The target is a bacterial DUF2442 domain-containing protein: MFYPIAVKALPSYKLHIEYSDGVIGKLDVSHLVGKGVFAFWNDYHNFEKVYISHNRAIAWSDEIDICPDAAYMEITGKTPHEVFPTLRKELVHA

The starting nanobody, numbered sequentially along its chain, is: EVQLVESGGGLVQPGGSLRLSCTASGMTSGIFPMGWYRQAPGNQRELAATITIFGRTDYADSVKGRFTISRDKNTVYLQMNSLKPEDTAVYYCHLFRIGRSVGPAEYWGQGTQVTVSS

Backbone model:
């Protein structure tokens, strides 16, 4: 199982992220800026305070985080099936 | 319970356009990866288009330049232009629900038929 072990804010709303499996990459989160809870990032000092939480989330607070699995898939380009080989594939209908 | 509600399918002539939409409901919060898959008779379900929570899009080679995926939170759209008979398929909305408190899961809509025929 992979998880983030280090994160650092870079200029232009990018993150440098390192994972337990040796994956390292940059993530561009500029599409989220100003949207919902990410209005918090409008002050760039707030964006710079990113950390890895006790729950191994990429976080700015208990209420503001991004999913580390989504970030991993973005950085690596892998499909969810490549990342989660035991993913259950059930069709769900209303 | 998460539900995916699709609309916009139908019958169209070659060269025509359709716009599919899908809204995810029954979730507490969050933005999730979403996409459109399609299945023609006798074929396996295949990716048509995806969009990440970060706005990055990916398309099957067969639809690049003709299809455009977009999103507004947990509503996803597929603009299909220059439609061809080979685009005839059932189009399924797809969502990956991921998070640290919940194991990863995928959800599928019931599908909407797109038929391209003269």
């Amino acid at each position: 199982m992979f998880y983030p072990i280090a994160v650092k804010a870079l200029p232009s709303y990018k993150l440098h992220i390192e994972y337990s499996d040796g994956v390292i990459g940059k993530l561009d989160v500029s599409h989220l800026v100003g949207k919902g809870v990410f209005a918090f990032w409008n002050d760039y000092h707030n964006f710079e305070k990113v950390y890895i939480s006790h729950n191994r989330a990429i976080a700015w607070s208990d209420e503001i985080d991004i999913c580390p699995d989504a970030a991993y898939m973005e950085i690596t380009g892998k499909t969810p099936h490549e990342v989660f080989p035991t993913l259950r594939k059930e069709l769900v209908h209303a | 319970e998460v539900q995916l509600v699709e609309s916009g399918g139908g019958l169209v002539q070659p060269g025509g356009s359709l716009r599919l939409s899908c809204t995810a409901s029954g979730m507490t919060s969050g933005i999730f990866p979403m996409g459109w898959y399609r299945q023609a008779p006798g074929n396996q379900r295949e990716l048509a288009a995806t969009i990440t929570i970060f706005g990055r899009t990916d398309y099957a080679d067969s639809v690049k330049g003709r299809f455009t995926i977009s999103r507004d939170k947990n509503t996803v759209y597929l603009q299909m232009n220059s439609l061809k008979p080979e685009d005839t398929a059932v189009y399924y909305c797809h969502l990956f629900r991921i998070g640290r408190s919940v194991g990863p899961a995928e959800y599928w809509g019931q599908g909407t038929q797109v038929t391209v025929s003269s």

All structures and outcomes described here are computed predictions, not laboratory measurements.

Q: What do G55S and R56Y in the binder's CDR2 do, together with R100T in CDR3?

A: The candidate ranks lower than the starting sequence, which remains the working design. The mutations trade two positive charges and a flexible glycine for hydroxyl-bearing side chains. Neither sequence can be placed reliably on the target, so there are no contacts to explain the drop.

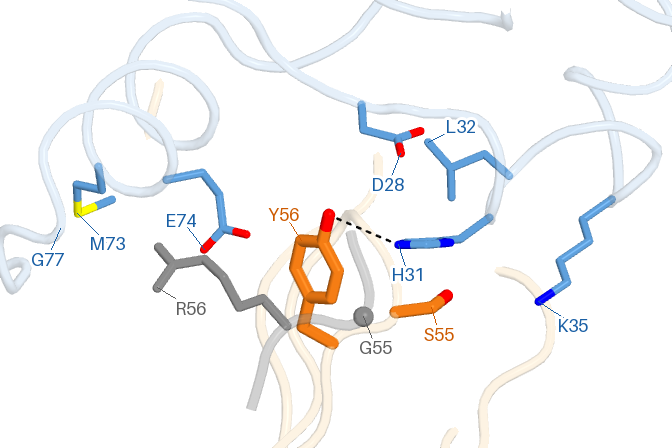
Binder mutations R56Y and G55S near target H31, M73 and E74, with old side chains in gray, new ones in orange and target residues in blue. Here and below, any dashes link polar atoms that lie close in one sampled model; the discussion ignores those that don't recur across predictions.

Q: How does the binder fare with F54L in CDR2 and Y107R in CDR3?

A: It ranks lower, and both mutations are dropped. Two aromatic rings give way to a smaller hydrocarbon and a charged side chain, but the docking is too uncertain to say which matters.

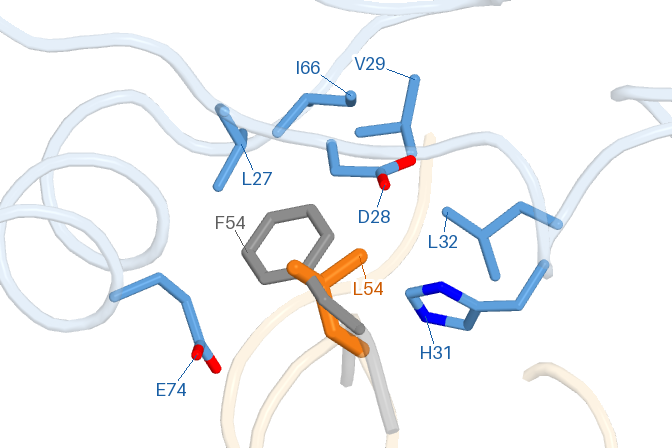
F54L beside target L27, V29, L32 and I66.

Q: What about G103R alone?

A: The ranking stays about level, and the working design keeps its glycine. A long, positive side chain here in CDR3 leaves the binder's placement unresolved.

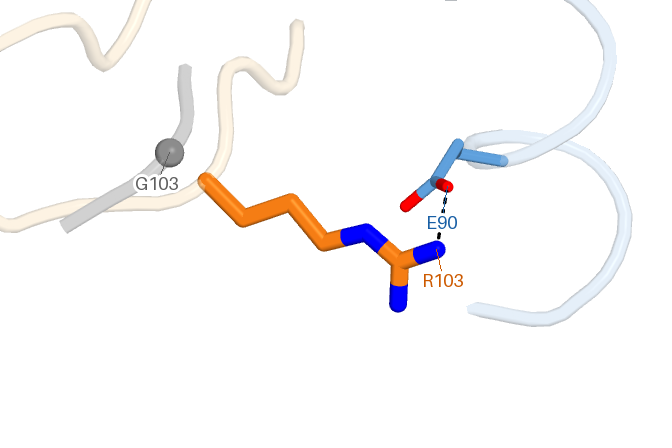
G103R with target E90.

Q: What comes of pairing G55L with I98P?

A: This candidate ranks lower and is set aside. Replacing a CDR2 glycine and adding a CDR3 proline would both tend to restrict the backbone, though there is still no dependable complex in which to judge that.

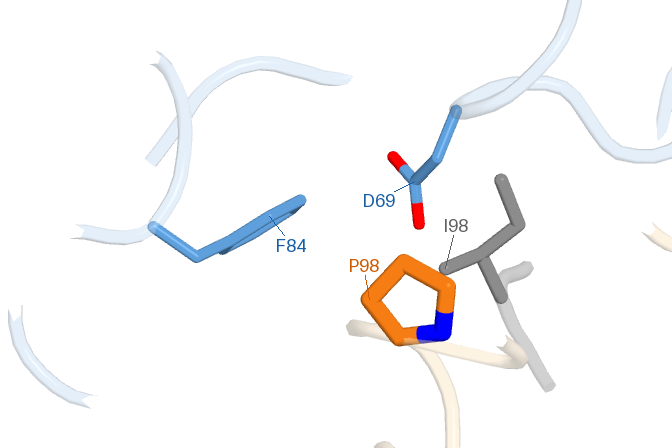
I98P near target D69 and F84, with the old binder laid onto the new pose.

Q: What happens with P33E in CDR1, plus I98L and P104G in CDR3?

A: The modelled interface improves, and this becomes the working design. For the first time, the binder has a credible position on the target. Binder L98 rests against target C67, D69, A70, M73 and F84, a largely nonpolar patch suited to leucine. Binder E33 only grazes target P80, and G104 makes no lasting contact. Leucine is the visible contributor, but removing two prolines could also reshape the loops, so the credit cannot be divided.

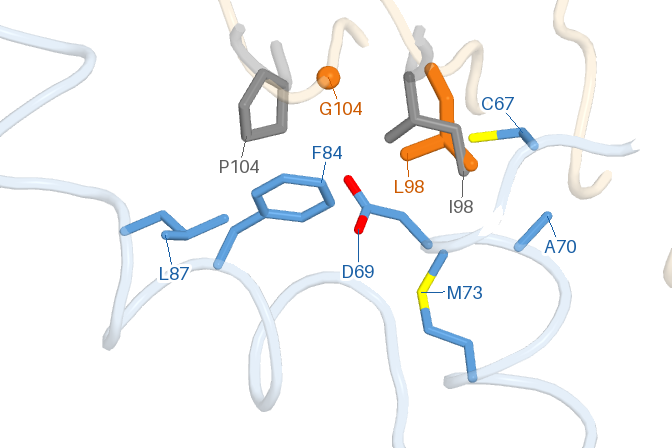
I98L and P104G with target C67, A70, M73, F84 and L87.

Q: How do F54H, G55T and G104M compare with that?

A: The modelled interface deteriorates sharply, and the candidate is discarded. In the working design, binder F54 nestles among target L27, V29, L32, I66, A70, A71 and E74, while its backbone hydrogen-bonds to target H31. Binder G55 and G104 make little or no contact. The mutant has no reliable placement. A smaller, polar histidine may suit this mostly hydrophobic pocket poorly, although losing two glycines could also matter.

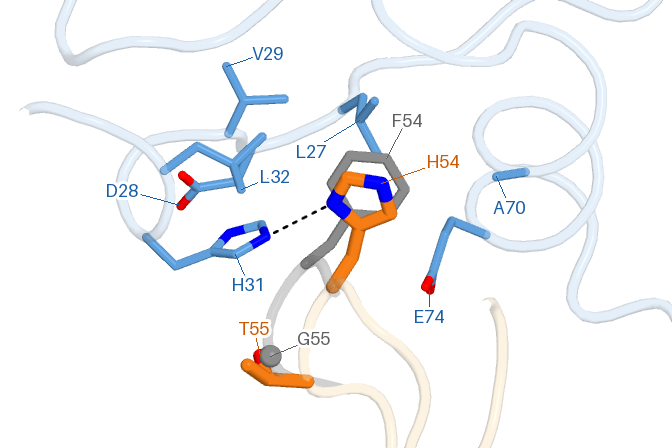
F54H and G55T near target L27, V29, H31 and L32.

Q: What if the binder carries F32V and F54I?

A: It ranks far lower, so both phenylalanines stay. Binder F32 in CDR1 lies against A70 and M73 on a target helix, beside the pocket holding F54. With both rings replaced, the docking becomes uncertain. Valine and isoleucine are hydrophobic too, which suggests that reach or shape matters at one or both positions.

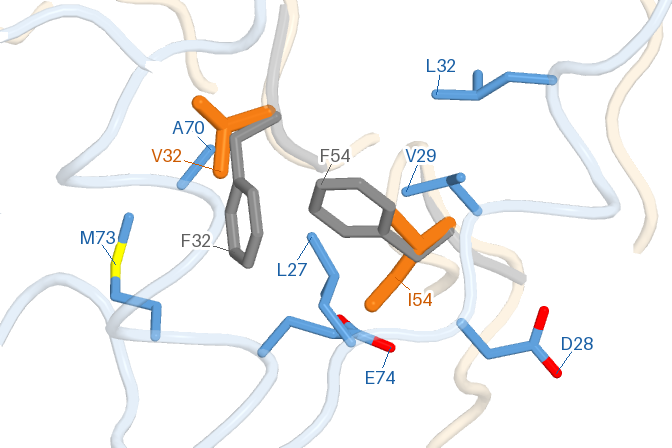
F54I and F32V with target L27, V29, A70 and M73, the variant laid onto the earlier design's pose.

Q: And F54L combined with E106N?

A: Ranking far lower, this pair is not kept either. Binder E106 in CDR3 only brushes target H81, whereas F54 has a whole pocket around it. That makes the missing ring the likelier reason the complex is no longer well defined, though the pair does not isolate it.

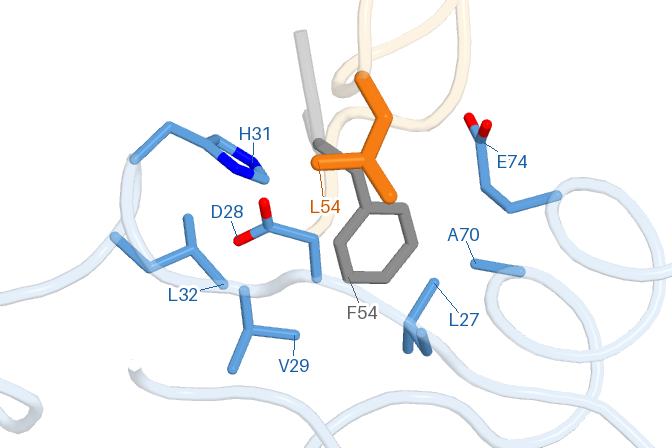
F54L beside target L27, V29, L32 and A70.

Q: Where do F54M, L98Y and E106R leave the design?

A: The modelled interface deteriorates badly, and the working design stands. Flexible methionine replaces the ring in the target's L27/V29 pocket, bulky tyrosine replaces the leucine against target A70 and M73, and the charge near target H81 is reversed. Any of these could account for the loss of a credible placement.

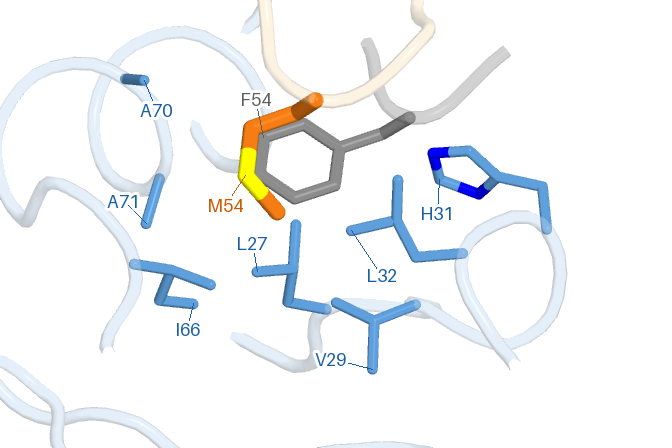
F54M among target L27, V29, L32 and I66.

Q: What is the effect of I53V, G55V and R56T, all in CDR2?

A: The ranking hardly moves, and none is adopted. Binder V53 gains a backbone hydrogen bond to target H31, and V55 leans on that histidine, where the old residues made only glancing contact. However, binder F54 loses its own bond to H31 and its contact with target L32. Binder R56's packing and salt bridge with target E74 give way to a threonine hydrogen bond. The gains and losses appear to cancel.

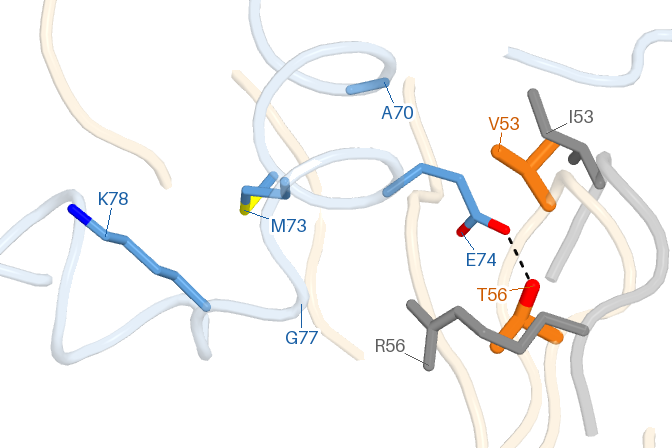
R56T and I53V near target A70, M73 and E74.

Q: How does the binder respond to R56D, L98K and G104L?

A: It ranks much lower, and the mutations are left behind. No trustworthy complex remains, but there are two plausible problems. Aspartate puts a negative charge where binder R56 paired with the negative target E74, and lysine brings a charge to the mostly nonpolar patch around target A70, M73 and F84. The effect of leucine at 104, where glycine had no stable contact, cannot be separated out.

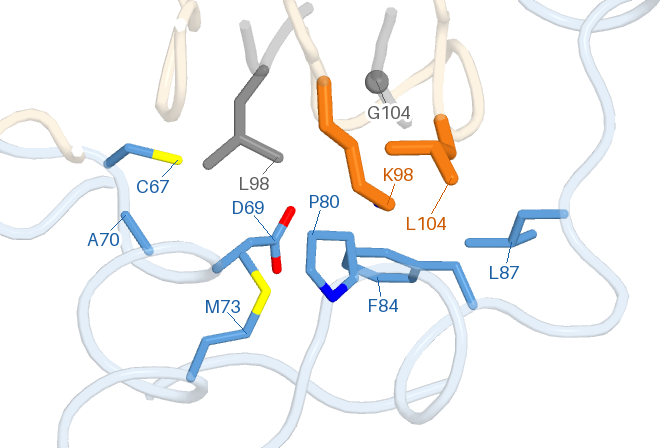
L98K and G104L with target A70, M73, F84 and L87.

Q: What does G104P do by itself?

A: The candidate ranks higher and becomes the working design. Restoring the original proline gives the binder contacts with target F84 and L87 that glycine lacked. Its nonpolar ring suits those side chains and may also steady CDR3. The earlier gain therefore probably came from P33E, I98L or both.

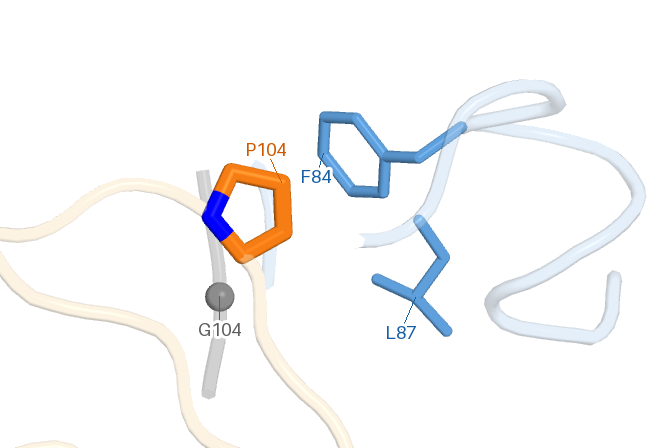
G104P beside target F84 and L87.

Q: What follows from R56S and S101R?

A: The modelled interface improves, and both mutations are carried forward. Binder R56 had packing and a salt bridge with target E74, plus a hydrogen bond to the backbone of target M73. Serine makes just a hydrogen bond to E74. Position 101 in CDR3 has no persistent target contact before or after, and binder L98 loses touch with target C67. These contacts do not explain the gain, but they suggest the salt bridge is dispensable.

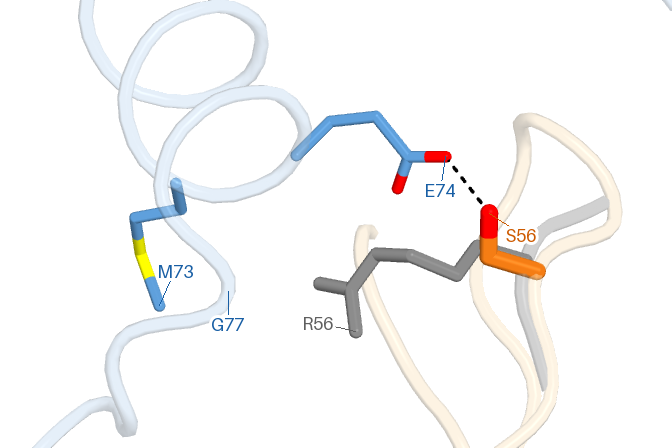
R56S near target M73, E74 and G77.

Q: Does Y107F make a difference?

A: The candidate ranks about the same, so tyrosine stays. Without its hydroxyl, the binder's ring swaps a faint contact with target V92 for packing against target E90. This spot near the end of the target chain seems to care little which of the two rings it meets.

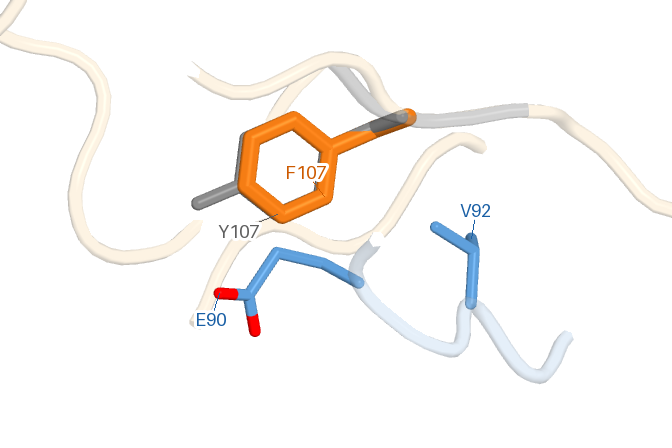
Y107F with target E90 and V92.

Q: What happens when F54L is the only mutation?

A: The modelled interface deteriorates severely, and F54 is retained. The phenylalanine contacts target L27, V29, L32, A70 and E74, with its backbone bonded to target H31. With leucine, the binder can no longer be docked with confidence. This isolates the position: hydrophobicity alone is not enough, and the pocket probably needs the size and flat shape of the ring.

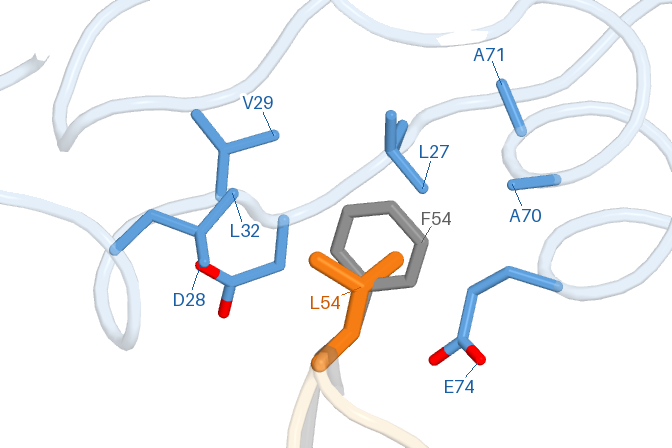
F54L with target L27, V29, L32 and A70, the variant laid onto the earlier design's pose.

Q: How does F54Y perform alongside R100G and Y107N?

A: The candidate ranks lower and is not taken up. It does stay docked, unlike the other position 54 mutants. Binder Y54 contacts target L27, H31, A70 and E74 but loses V29, L32 and the backbone hydrogen bond, perhaps because its hydroxyl fits the nonpolar pocket poorly. R100G also removes a contact with target A57, while binder N107 just skims target E90 and V92. A new salt bridge from binder R97 and packing from binder A105, both with target E90, evidently fail to compensate.

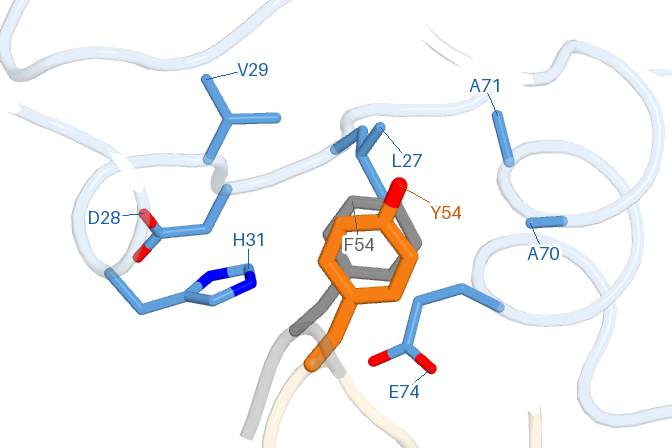
F54Y beside target L27, V29, H31 and E74.

Q: What about F32Y, F54M and F96Y together?

A: They rank far lower, leaving the working design unchanged and yielding no reliable complex. Binder F32 had lain along target A70, M73 and E74, and binder F96 in CDR3 against target M73, P80, F84 and L87. A hydroxyl could be awkward in that second, hydrophobic cluster. However, losing the F54 ring may be enough to explain the drop, so neither tyrosine can be judged here.

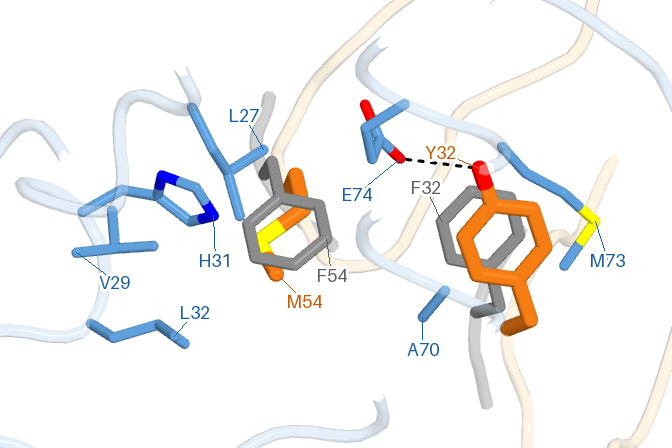
F54M and F32Y with target L27, V29, A70, M73 and E74.

Q: What is the result of S56A, F96R and L98F?

A: The modelled interface deteriorates greatly, and all three are rejected. Alanine cannot make binder S56's hydrogen bond to target E74. Arginine brings a charge to F96's nonpolar surroundings, and phenylalanine adds bulk where binder L98 met target D69, A70 and F84. With the placement now uncertain, each is only a possible cause.

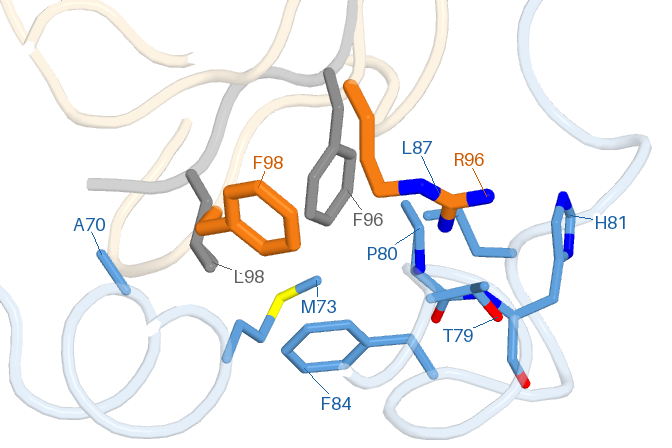
L98F and F96R near target M73, P80, F84 and L87, the variant laid onto the earlier design's pose.

Q: How do F32Y, E33L and L98A fare?

A: This candidate ranks higher and becomes the working design. Binder Y32 keeps the ring's contacts with target A70, M73 and E74, and adds hydrogen bonds to both the backbone and side chain of E74. Binder L33 settles against target P80, a nonpolar partner that glutamate scarcely reached. Binder A98 gives up leucine's packing and only lightly touches target C67, A70 and M73.

Elsewhere, binder T52 now rests against target E74, while binder R100 lies along target D69 and hydrogen-bonds to the backbone of target F2. The smaller alanine may let CDR3 shift, but no single mutation can be credited.

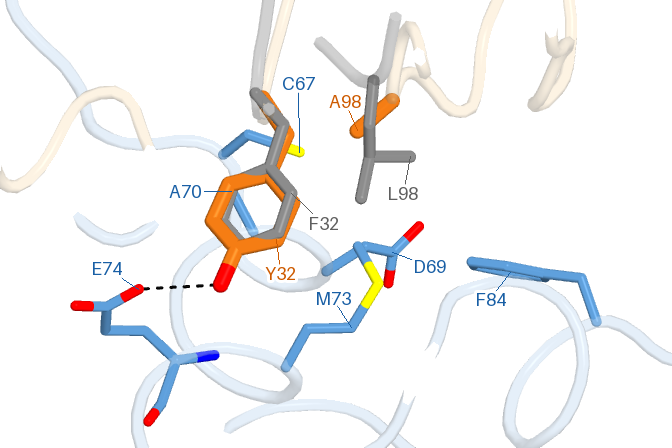
F32Y and L98A with target C67, A70, M73 and E74.

That candidate is the best overall, ranking far above the start with a confidently predicted interface. It carries F32Y, P33L, R56S, I98A and S101R, and its sequence is: EVQLVESGGGLVQPGGSLRLSCTASGMTSGIYLMGWYRQAPGNQRELAATITIFGSTDYADSVKGRFTISRDKNTVYLQMNSLKPEDTAVYYCHLFRAGRRVGPAEYWGQGTQVTVSS

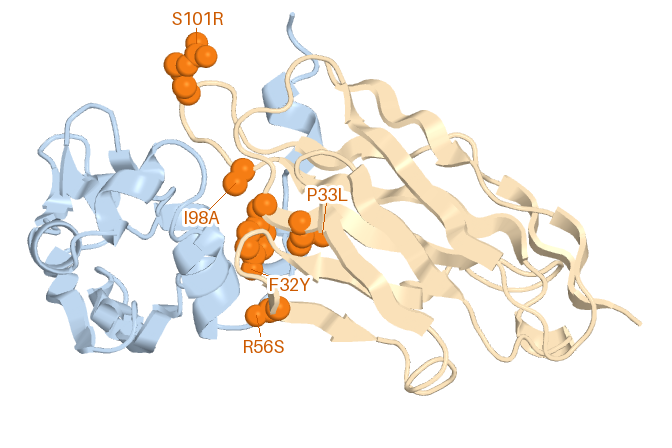
The whole final complex, with the target in pale blue, the binder in pale orange and side chains that differ from the start as orange spheres.

Q: What does this target want from a binder?

A: The predictions most clearly favor phenylalanine at binder position 54, filling the pocket of target L27, V29, L32, I66, A70 and A71, with its backbone bonded to target H31. They also favor nonpolar side chains over target M73, P80, F84 and L87, supplied by binder F96, L33 and P104.

Polar contacts surround these patches. Target E74 takes hydrogen bonds from binder Y32, T52 and S56, so hydroxyl groups appear to suit it. Binder R100 forms a salt bridge with target D69 and a hydrogen bond to the backbone of target F2, while binder E106 hydrogen-bonds to target H81. Position 98 accommodates leucine or alanine in the favored designs.

The predictions argue against replacing the binder's F54 or putting glycine at 104. More tentatively, since these mutations come only in combinations, they disfavor a negative charge at 56, a charge at 96, and charged or aromatic side chains at 98.